# Fitting an antibody to a bacterial DUF3455 domain-containing protein

How can a binder cover hydrophobic side chains without stranding the charges beside them? This site on a bacterial DUF3455 domain-containing protein poses that problem: its strands mix aromatic, aliphatic and polar residues, while a neighbouring loop carries aspartate, arginine and lysine.

Target sequence: MLSFPATAKGVQIYECRVKKDTTAQYEWVLRAPEADLFDGRGKRIGRHYGGPTWESSDGSKVIGEVKGSEPSTDAKAIPWLLLQAKTHDGNGIFSRVNIIQRLETVGGKPPAEGCDQSGSGKEVRVPYTAVYYFYASKP

Starting antibody Fv: VH: QVQLQQSGPGLVKPSGTLSLTCAVSGASVSDFYYWSWVRQSPGRGLEWIGGIDHDGDTDYSPSLKSRVTMSVDQPKNQFSLHLTSVTAADTAVYYCARIFLGFDYWGQGTLVTVSS VL: DIQLTQSPSSLSVSVGDRVTITCRASQADEPFVAWYQQKPGKAPKLLLYAARTLQSGVPSRFSGSGSGTDFTLTISSLQPEDFATYYCQHSNGLIFFGGGTKVEIK

The predicted pose of the binder on its target:
Amino acid sequence: MLSFPATAKGVQIYECRVKKDTTAQYEWVLRAPEADLFDGRGKRIGRHYGGPTWESSDGSKVIGEVKGSEPSTDAKAIPWLLLQAKTHDGNGIFSRVNIIQRLETVGGKPPAEGCDQSGSGKEVRVPYTAVYYFYASKP
Amino acid sequence: QVQLQQSGPGLVKPSGTLSLTCAVSGASVSDFYYWSWVRQSPGRGLEWIGGIDHDGDTDYSPSLKSRVTMSVDQPKNQFSLHLTSVTAADTAVYYCARIFLGFDYWGQGTLVTVSS
Amino acid sequence: DIQLTQSPSSLSVSVGDRVTITCRASQADEPFVAWYQQKPGKAPKLLLYAARTLQSGVPSRFSGSGSGTDFTLTISSLQPEDFATYYCQHSNGLIFFGGGTKVEIK
Repeated sequence: MLSFPATAKGVQIYECRVKKDTTAQYEWVLRAPEADLFDGRGKRIGRHYGGPTWESSDGSKVIGEVKGSEPSTDAKAIPWLLLQAKTHDGNGIFSRVNIIQRLETVGGKPPAEGCDQSGSGKEVRVPYTAVYYFYASKP
Repeated sequence: QVQLQQSGPGLVKPSGTLSLTCAVSGASVSDFYYWSWVRQSPGRGLEWIGGIDHDGDTDYSPSLKSRVTMSVDQPKNQFSLHLTSVTAADTAVYYCARIFLGFDYWGQGTLVTVSS
Repeated sequence: DIQLTQSPSSLSVSVGDRVTITCRASQADEPFVAWYQQKPGKAPKLLLYAARTLQSGVPSRFSGSGSGTDFTLTISSLQPEDFATYYCQHSNGLIFFGGGTKVEIK
């Protein structure tokens, strides 16, 4: 297994919706991430968006499925994740990625306020960073 | 265990070319890492020189770009630094290092003295 | 180009002291900040990356914090092996190092 990292910087996008099985409680629901991916030098090498999808500047993509979750060491940050690759597209760095970890998260949790009846349907973009580790089989 | 072992001459004449090689064990230079050179001197501290990836693509420090080249030798599992037209200002300890998240593995260092 | 200013340039401290080293960058972002320890005659050793994440094998007495342009390295209770020079690093496609902070025995 060959591993390589990418640092993500961007947002978690939430929509304010009425909570299922309630009449007056509202909650922020995650719609998608939107982030740039950077290598260890801080150079942009790709994008991360809904799916969840990681797309390289070389055109290759991987779509993951969450298999595990752990709380972040920062209680105010979104959890650390383990994902298994579900689908691939293109040919490049992501084509043989099997396992994805989201670690070292900062921020990204929905606001505590602003999602009530008057805020229904609103969208918020919450800044976050994370380190993703991609694990690939060798050829 | 990843290890970086440096080799190359420690004395270079002014106007000459500084040439160093870094042998990698415990990992492959073909892996998706950046292989880099950093130097250190009393007057400049730690200074990043540049890096090269598994495909041979290079990024160099703007201040050194006109004088530096780097290369990868995949069969020997090595990467190399060449710095041309050296002066006394290039006297330093030169390190090879791997960039993963930060410089996580370093060579032992080579003192290169530029002297007539 | 990113300018990094470490302070202080040196510290005289005793074993058991809490040590704080600061790094101010002209442009910085926490996921692109790293910290290194260097002892005389040795290569630097990575302590933290992404401002606060401990490298494997680094003792938990080392911690990092900060955001924006101001970042800190803290040693909660200095040990004899912690006397060394410490460097911050920032990257934005290019790599920049701070001037270093020498931590010496009092």

HC and LC mark the binder's heavy and light chains, each numbered sequentially rather than by an antibody scheme; unmarked residues belong to the target. All structures and outcomes here are computed, not measured, and real binding may differ.

At the start, HC Phe32, HC Phe100 and HC Leu101 cover the strands around Phe4, Pro5 and Tyr133. Both chains surround Arg41 in the loop, and LC Asp29 pairs with Lys9. Each design is made from and compared with the baseline, the best design so far.

## HC Tyr34Trp, HC Phe100Arg, LC Thr53Gly, LC Ser91Ala

Do these replacements give the target a stronger partner than the starting antibody? Yes, a stronger one is predicted, and it becomes the baseline.

HC Arg100 gives up the phenyl ring's contacts with Phe4 and Tyr133, but stays against Pro5 and hydrogen-bonds to Ser3. Its long stem and polar tip may suit this mixed surface. HC Trp34 and LC Ala91 still lie against Arg41, although alanine cannot make serine's hydrogen bond. LC Gly53 largely releases Glu104, while LC Arg52 reaches Val106. No single replacement can take the credit.

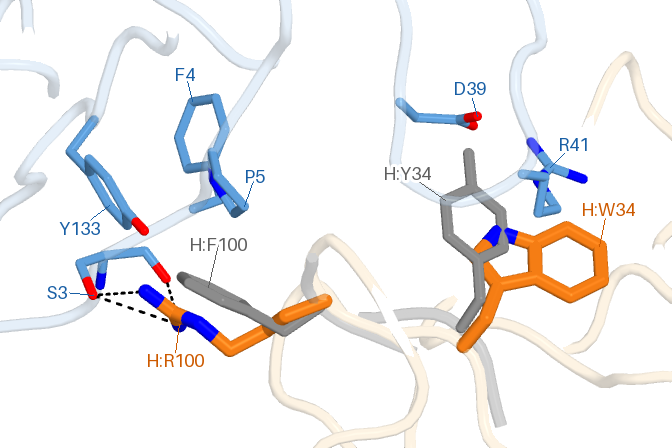
HC Phe100Arg and HC Tyr34Trp near Ser3, Pro5 and Arg41, with old side chains gray, new ones orange and target residues blue. These views use one predicted model apiece and draw its polar contacts as dashes; the text counts only contacts that most of the models share.

## HC Ile99Asn, LC Asp29Glu, LC Asn92Tyr

Is this combination bad news for binding? Yes, very bad by prediction, so the baseline stays.

In the baseline, HC Ile99 rests on Gly40, LC Asp29 hydrogen-bonds to Lys9, and LC Asn92 pairs backbone to backbone with Arg41. The new design cannot be placed reliably, so the fate of these contacts is unknown.

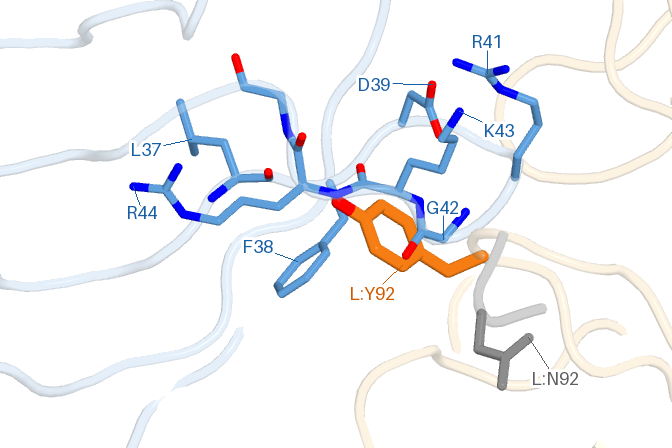
LC Asn92Tyr, laid onto the baseline pose, near Arg41, Gly42 and Lys43.

## HC Leu101Met, LC Asp29Glu, LC Tyr49Ala

What happens when the binder carries these replacements? Predicted binding deteriorates, and they are dropped.

HC Met101 keeps Pro5 but loses Val131, LC Glu29 loses the hydrogen bond to Lys9, and LC Ala49 lacks tyrosine's glancing contact with Glu104, Val131 and Tyr133. Thinner coverage of the strands is a plausible cause.

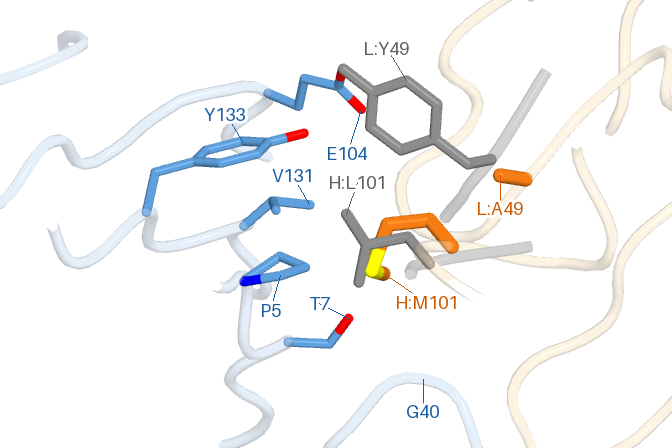
HC Leu101Met and LC Tyr49Ala near Pro5, Glu104, Val131 and Tyr133.

## HC Asp31Glu, HC Asp59Asn, LC Asp29Glu, LC Phe32Trp

How would you describe the impact of this set? The prediction is strongly negative, and the baseline stands.

No dependable pose emerges. Tryptophan might crowd the space that LC Phe32 fills against Thr7, Phe38 and Gly42, and HC Asn59 removes a negative charge near Arg41 and Lys43, but neither is established as the cause.

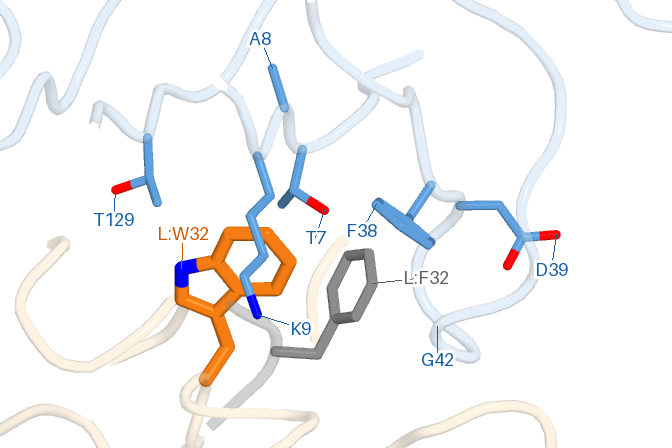
LC Phe32Trp near Thr7, Phe38 and Gly42.

## HC Phe32Ile, HC Tyr33Ala, LC Ala51Gly

Does this design outperform the baseline? Yes, it is predicted to, and all three replacements carry forward.

HC Ile32 keeps Phe4 and trades Leu2 for Ile93, suggesting that a branched side chain fits this hydrophobic patch. HC Ala33 gives up only a faint touch on Ser3, and LC position 51 has no lasting contact before or after. Elsewhere, HC Arg100 gains a backbone hydrogen bond with Gly40 and HC Leu101 meets Tyr133, so some benefit may be indirect.

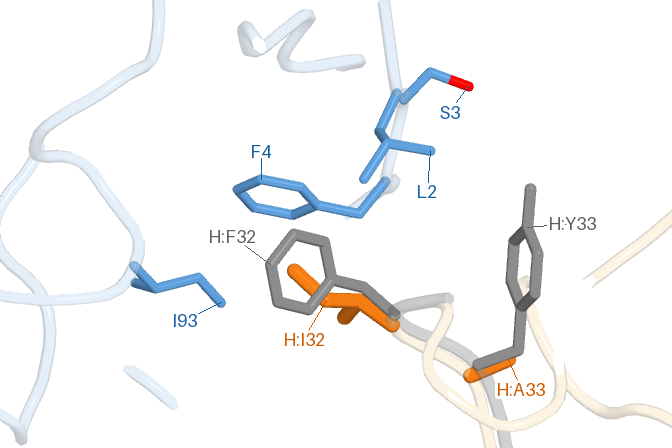
HC Phe32Ile and HC Tyr33Ala near Leu2, Ser3, Phe4 and Ile93.

## HC Asp31Lys

Is the HC Asp31Lys design a stronger or weaker binder than the baseline? Far weaker, as computed, and it is set aside.

Lysine lies against Leu2, which aspartate only grazes, while LC Phe32 shifts from Phe38 to Thr129. These contacts do not explain so large a loss; the charge reversal may contribute.

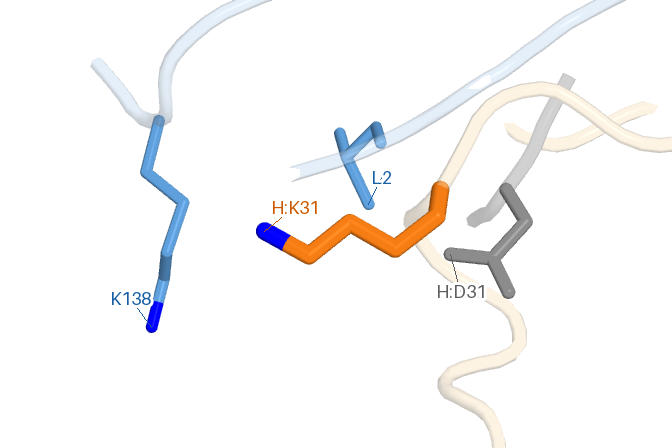
HC Asp31Lys near Leu2 and Lys138.

## HC Ala33Tyr, HC Trp34Tyr, LC Pro31Asn, LC Ala91Ser

Does this set offer the target a stronger partner? No, a weaker one is predicted, leaving the baseline unchanged.

Each new residue makes a hydrogen bond: HC Tyr33 to the Ser3 backbone, HC Tyr34 to Asp39, LC Asn31 to Thr129 and LC Ser91 to the Gly40 backbone. However, LC Arg52 loses a salt bridge with Asp74. Polar groups must shed water to pair up, so the new bonds may bring little net gain.

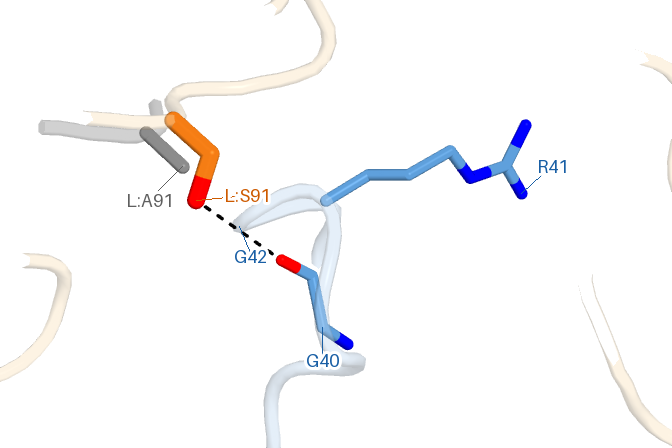
LC Ala91Ser near Gly40, Arg41 and Gly42.

## LC Glu30Asp

Is LC Glu30Asp bad news for binding? No, the prediction is neither good nor bad, and glutamate stays.

The backbone hydrogen bond with Lys9 disappears, apparently at little cost. LC Phe32 again moves from Phe38 to Thr129, suggesting that this shift alone is tolerated.

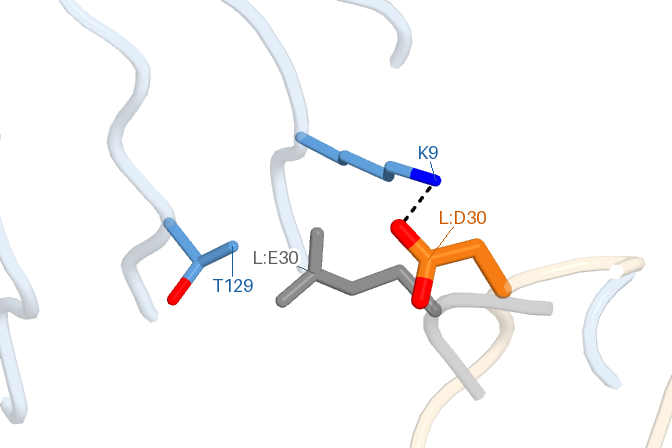
LC Glu30Asp near Lys9 and Thr129.

## LC Phe32Arg

What happens to binding with LC Phe32Arg? It is expected to deteriorate, so phenylalanine is kept.

The ring sits against Thr7 and Phe38, whereas arginine finds no stable partner. A threonine methyl group and an aromatic ring probably offer more to a hydrophobic neighbour than to a charged one.

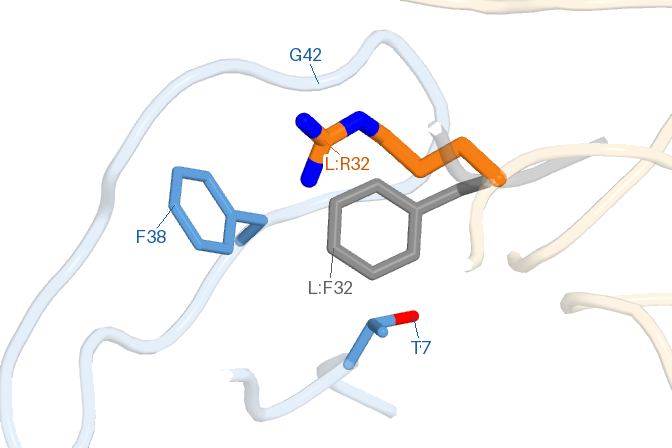
LC Phe32Arg near Thr7, Phe38 and Gly42.

## HC Ile99Leu

What is the impact of HC Ile99Leu? Positive, by prediction, and this design becomes the baseline.

Leucine keeps the contact with Gly40 and also reaches Arg41, while HC Leu101 exchanges Tyr133 for Ala6. Leucine and isoleucine are isomers, so shape is the likely reason: branching farther from the backbone seems to fit the target loop better.

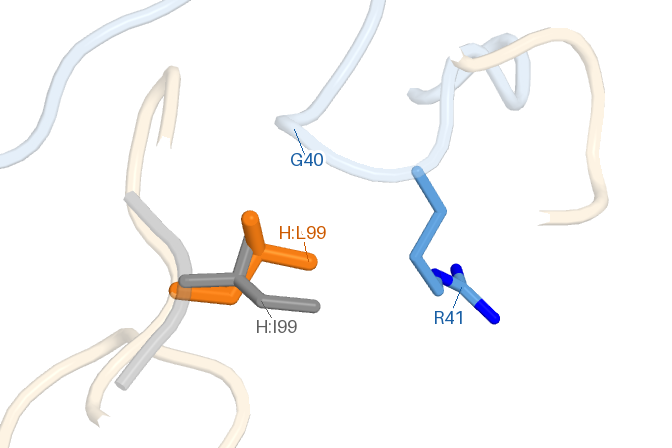
HC Ile99Leu near Gly40 and Arg41.

## HC Leu99Lys, LC Asp29Gly, LC Asn92Gln

Does this combination outperform the baseline? No, it is predicted to underperform badly and is discarded.

Its placement is too uncertain to read contacts from. HC Lys99 could bring positive charge against Arg41, and LC Gly29 lacks the carboxylate that pairs with Lys9. Whether LC Gln92 preserves the backbone bond with Arg41 is unknown.

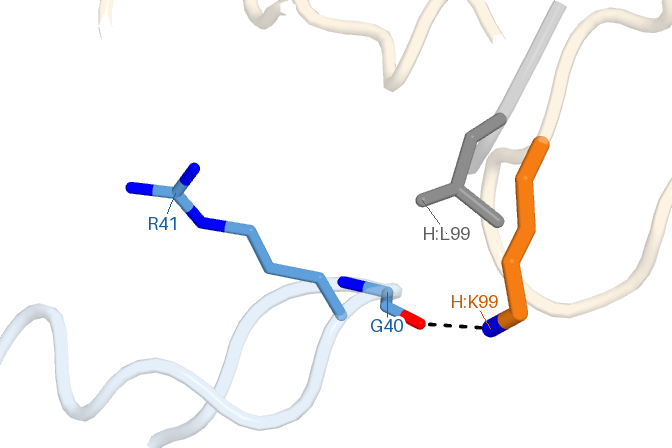
HC Leu99Lys near Gly40 and Arg41.

## LC Pro31Leu

Does LC Pro31Leu make a stronger or weaker binder? Weaker, as modelled, so proline remains.

Proline rests on Thr129, whereas leucine meets Phe38 and Gly42. Proline restricts the backbone, and losing that restraint on the binder's loop may outweigh the new hydrophobic contact.

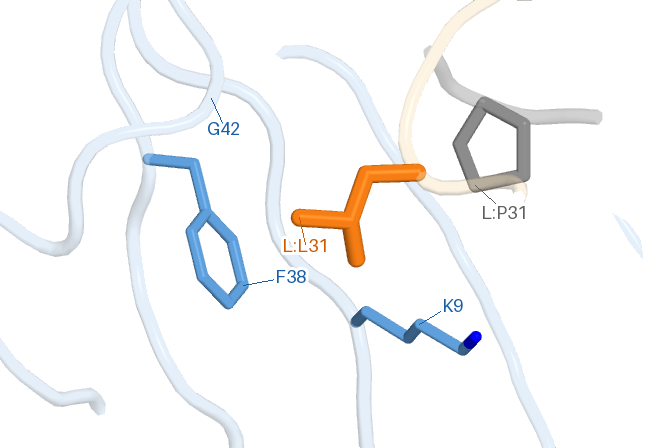
LC Pro31Leu near Lys9, Phe38 and Gly42, with the old binder laid onto the new pose.

## HC Arg100Gln, LC Tyr49Arg, LC Ala91Arg, LC Gly93Glu

Does the target gain a stronger partner from these replacements? No, a much weaker one is predicted, and none is kept.

LC Arg49 gains a salt bridge with Glu104 and a hydrogen bond to Tyr133, and LC Glu93 still bonds to Arg41. But HC Gln100 loses the hydrogen bonds to Ser3, and LC Arg91 leaves Arg41 for Thr7 and Gly40. The salt bridges from HC Asp59 to Lys43 and LC Arg52 to Asp74 also break. A bulky cation beside Arg41 may unsettle the wider interface.

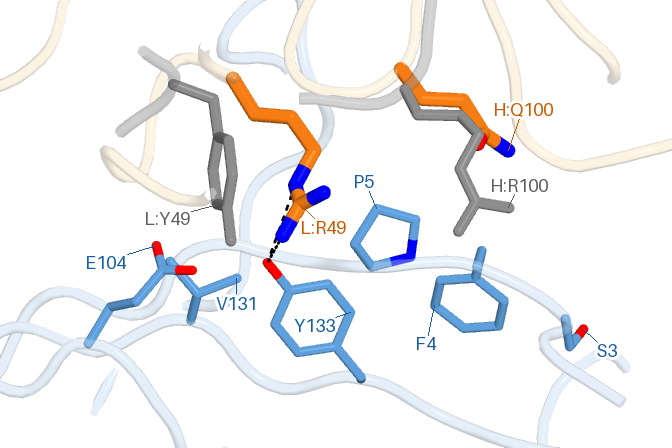
HC Arg100Gln and LC Tyr49Arg near Ser3, Pro5, Glu104 and Tyr133.

## HC Ile32Phe, HC Trp34Tyr, HC Leu99Phe, LC Ala91Ser

Is this set bad news for binding? Yes, predicted binding falls sharply, and the baseline holds.

Three replacements restore starting residues. The other, HC Leu99Phe, might crowd Gly40 and Arg41 where leucine fits, but without a trustworthy pose that remains a guess.

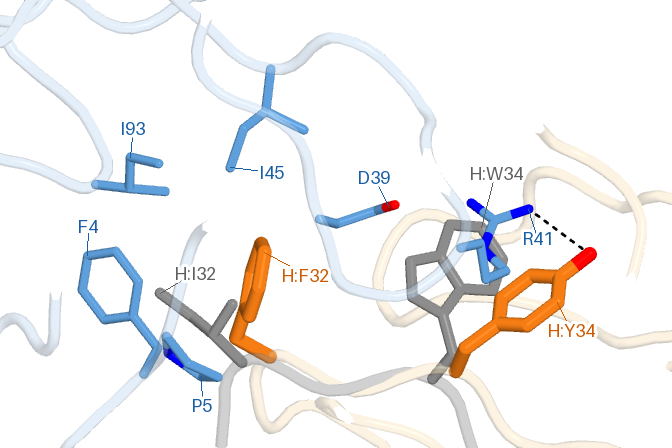
HC Ile32Phe and HC Trp34Tyr near Phe4, Asp39, Arg41 and Ile93.

## HC Asp59Glu, HC Leu99Val, LC Phe32Met, LC Leu54Ile

What becomes of binding with these replacements? It is expected to deteriorate greatly, so they are not adopted.

HC Glu59 loses the salt bridges with Arg41 and Lys43 despite keeping its charge. HC Val99 retains only Gly40, LC Met32 retains only Thr7, and LC Ile54 loses a marginal touch on Glu104. Together they appear to loosen the hold on the target loop.

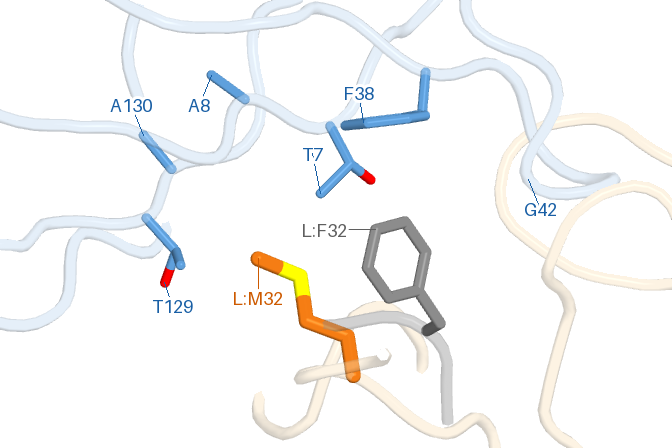
LC Phe32Met near Thr7, Phe38 and Gly42.

## What this target asks of a binder

The best design overall carries HC Phe32Ile, HC Tyr33Ala, HC Tyr34Trp, HC Ile99Leu, HC Phe100Arg, LC Ala51Gly, LC Thr53Gly and LC Ser91Ala. It is predicted to bind far better than the start, with a confidently modelled interface.

Its sequence: VH: QVQLQQSGPGLVKPSGTLSLTCAVSGASVSDIAWWSWVRQSPGRGLEWIGGIDHDGDTDYSPSLKSRVTMSVDQPKNQFSLHLTSVTAADTAVYYCARLRLGFDYWGQGTLVTVSS VL: DIQLTQSPSSLSVSVGDRVTITCRASQADEPFVAWYQQKPGKAPKLLLYAGRGLQSGVPSRFSGSGSGTDFTLTISSLQPEDFATYYCQHANGLIFFGGGTKVEIK

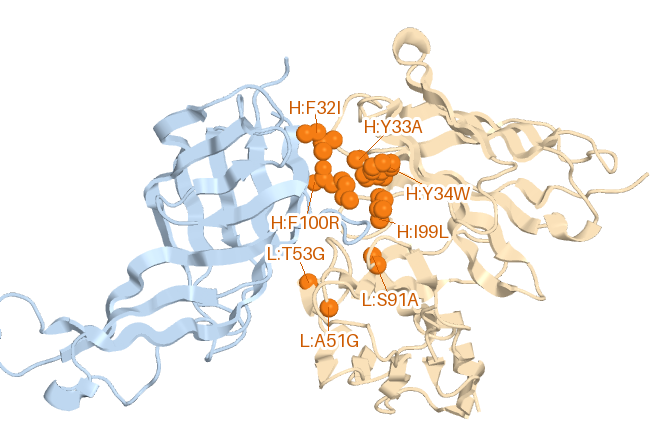
The final complex, with the target pale blue, the binder pale orange and side chains that differ from the start as orange spheres.

The predictions favor enclosing the Arg41 loop. HC Leu99, HC Trp34 and LC Ala91 supply uncharged packing, HC Asp59 pairs a short acidic side chain with Arg41 and Lys43, and LC Asn92 and LC Gly93 contribute backbone hydrogen bonds.

Along the strands, they favor aliphatic residues at HC Ile32 and HC Leu101, an aromatic ring at LC Phe32, rigid LC Pro31, and a long hydrogen-bond donor at HC Arg100. Further salt bridges join LC Asp29 to Lys9 and LC Arg52 to Asp74.

Single replacements support HC Leu99 and warn against lysine at HC 31, leucine at LC 31 and arginine at LC 32. The other preferences rest on modelled contacts and grouped replacements, as does caution about polar, smaller or bulkier residues at HC 99. Throughout, the predictions favor close fit over extra polar contacts that come at the expense of existing ones.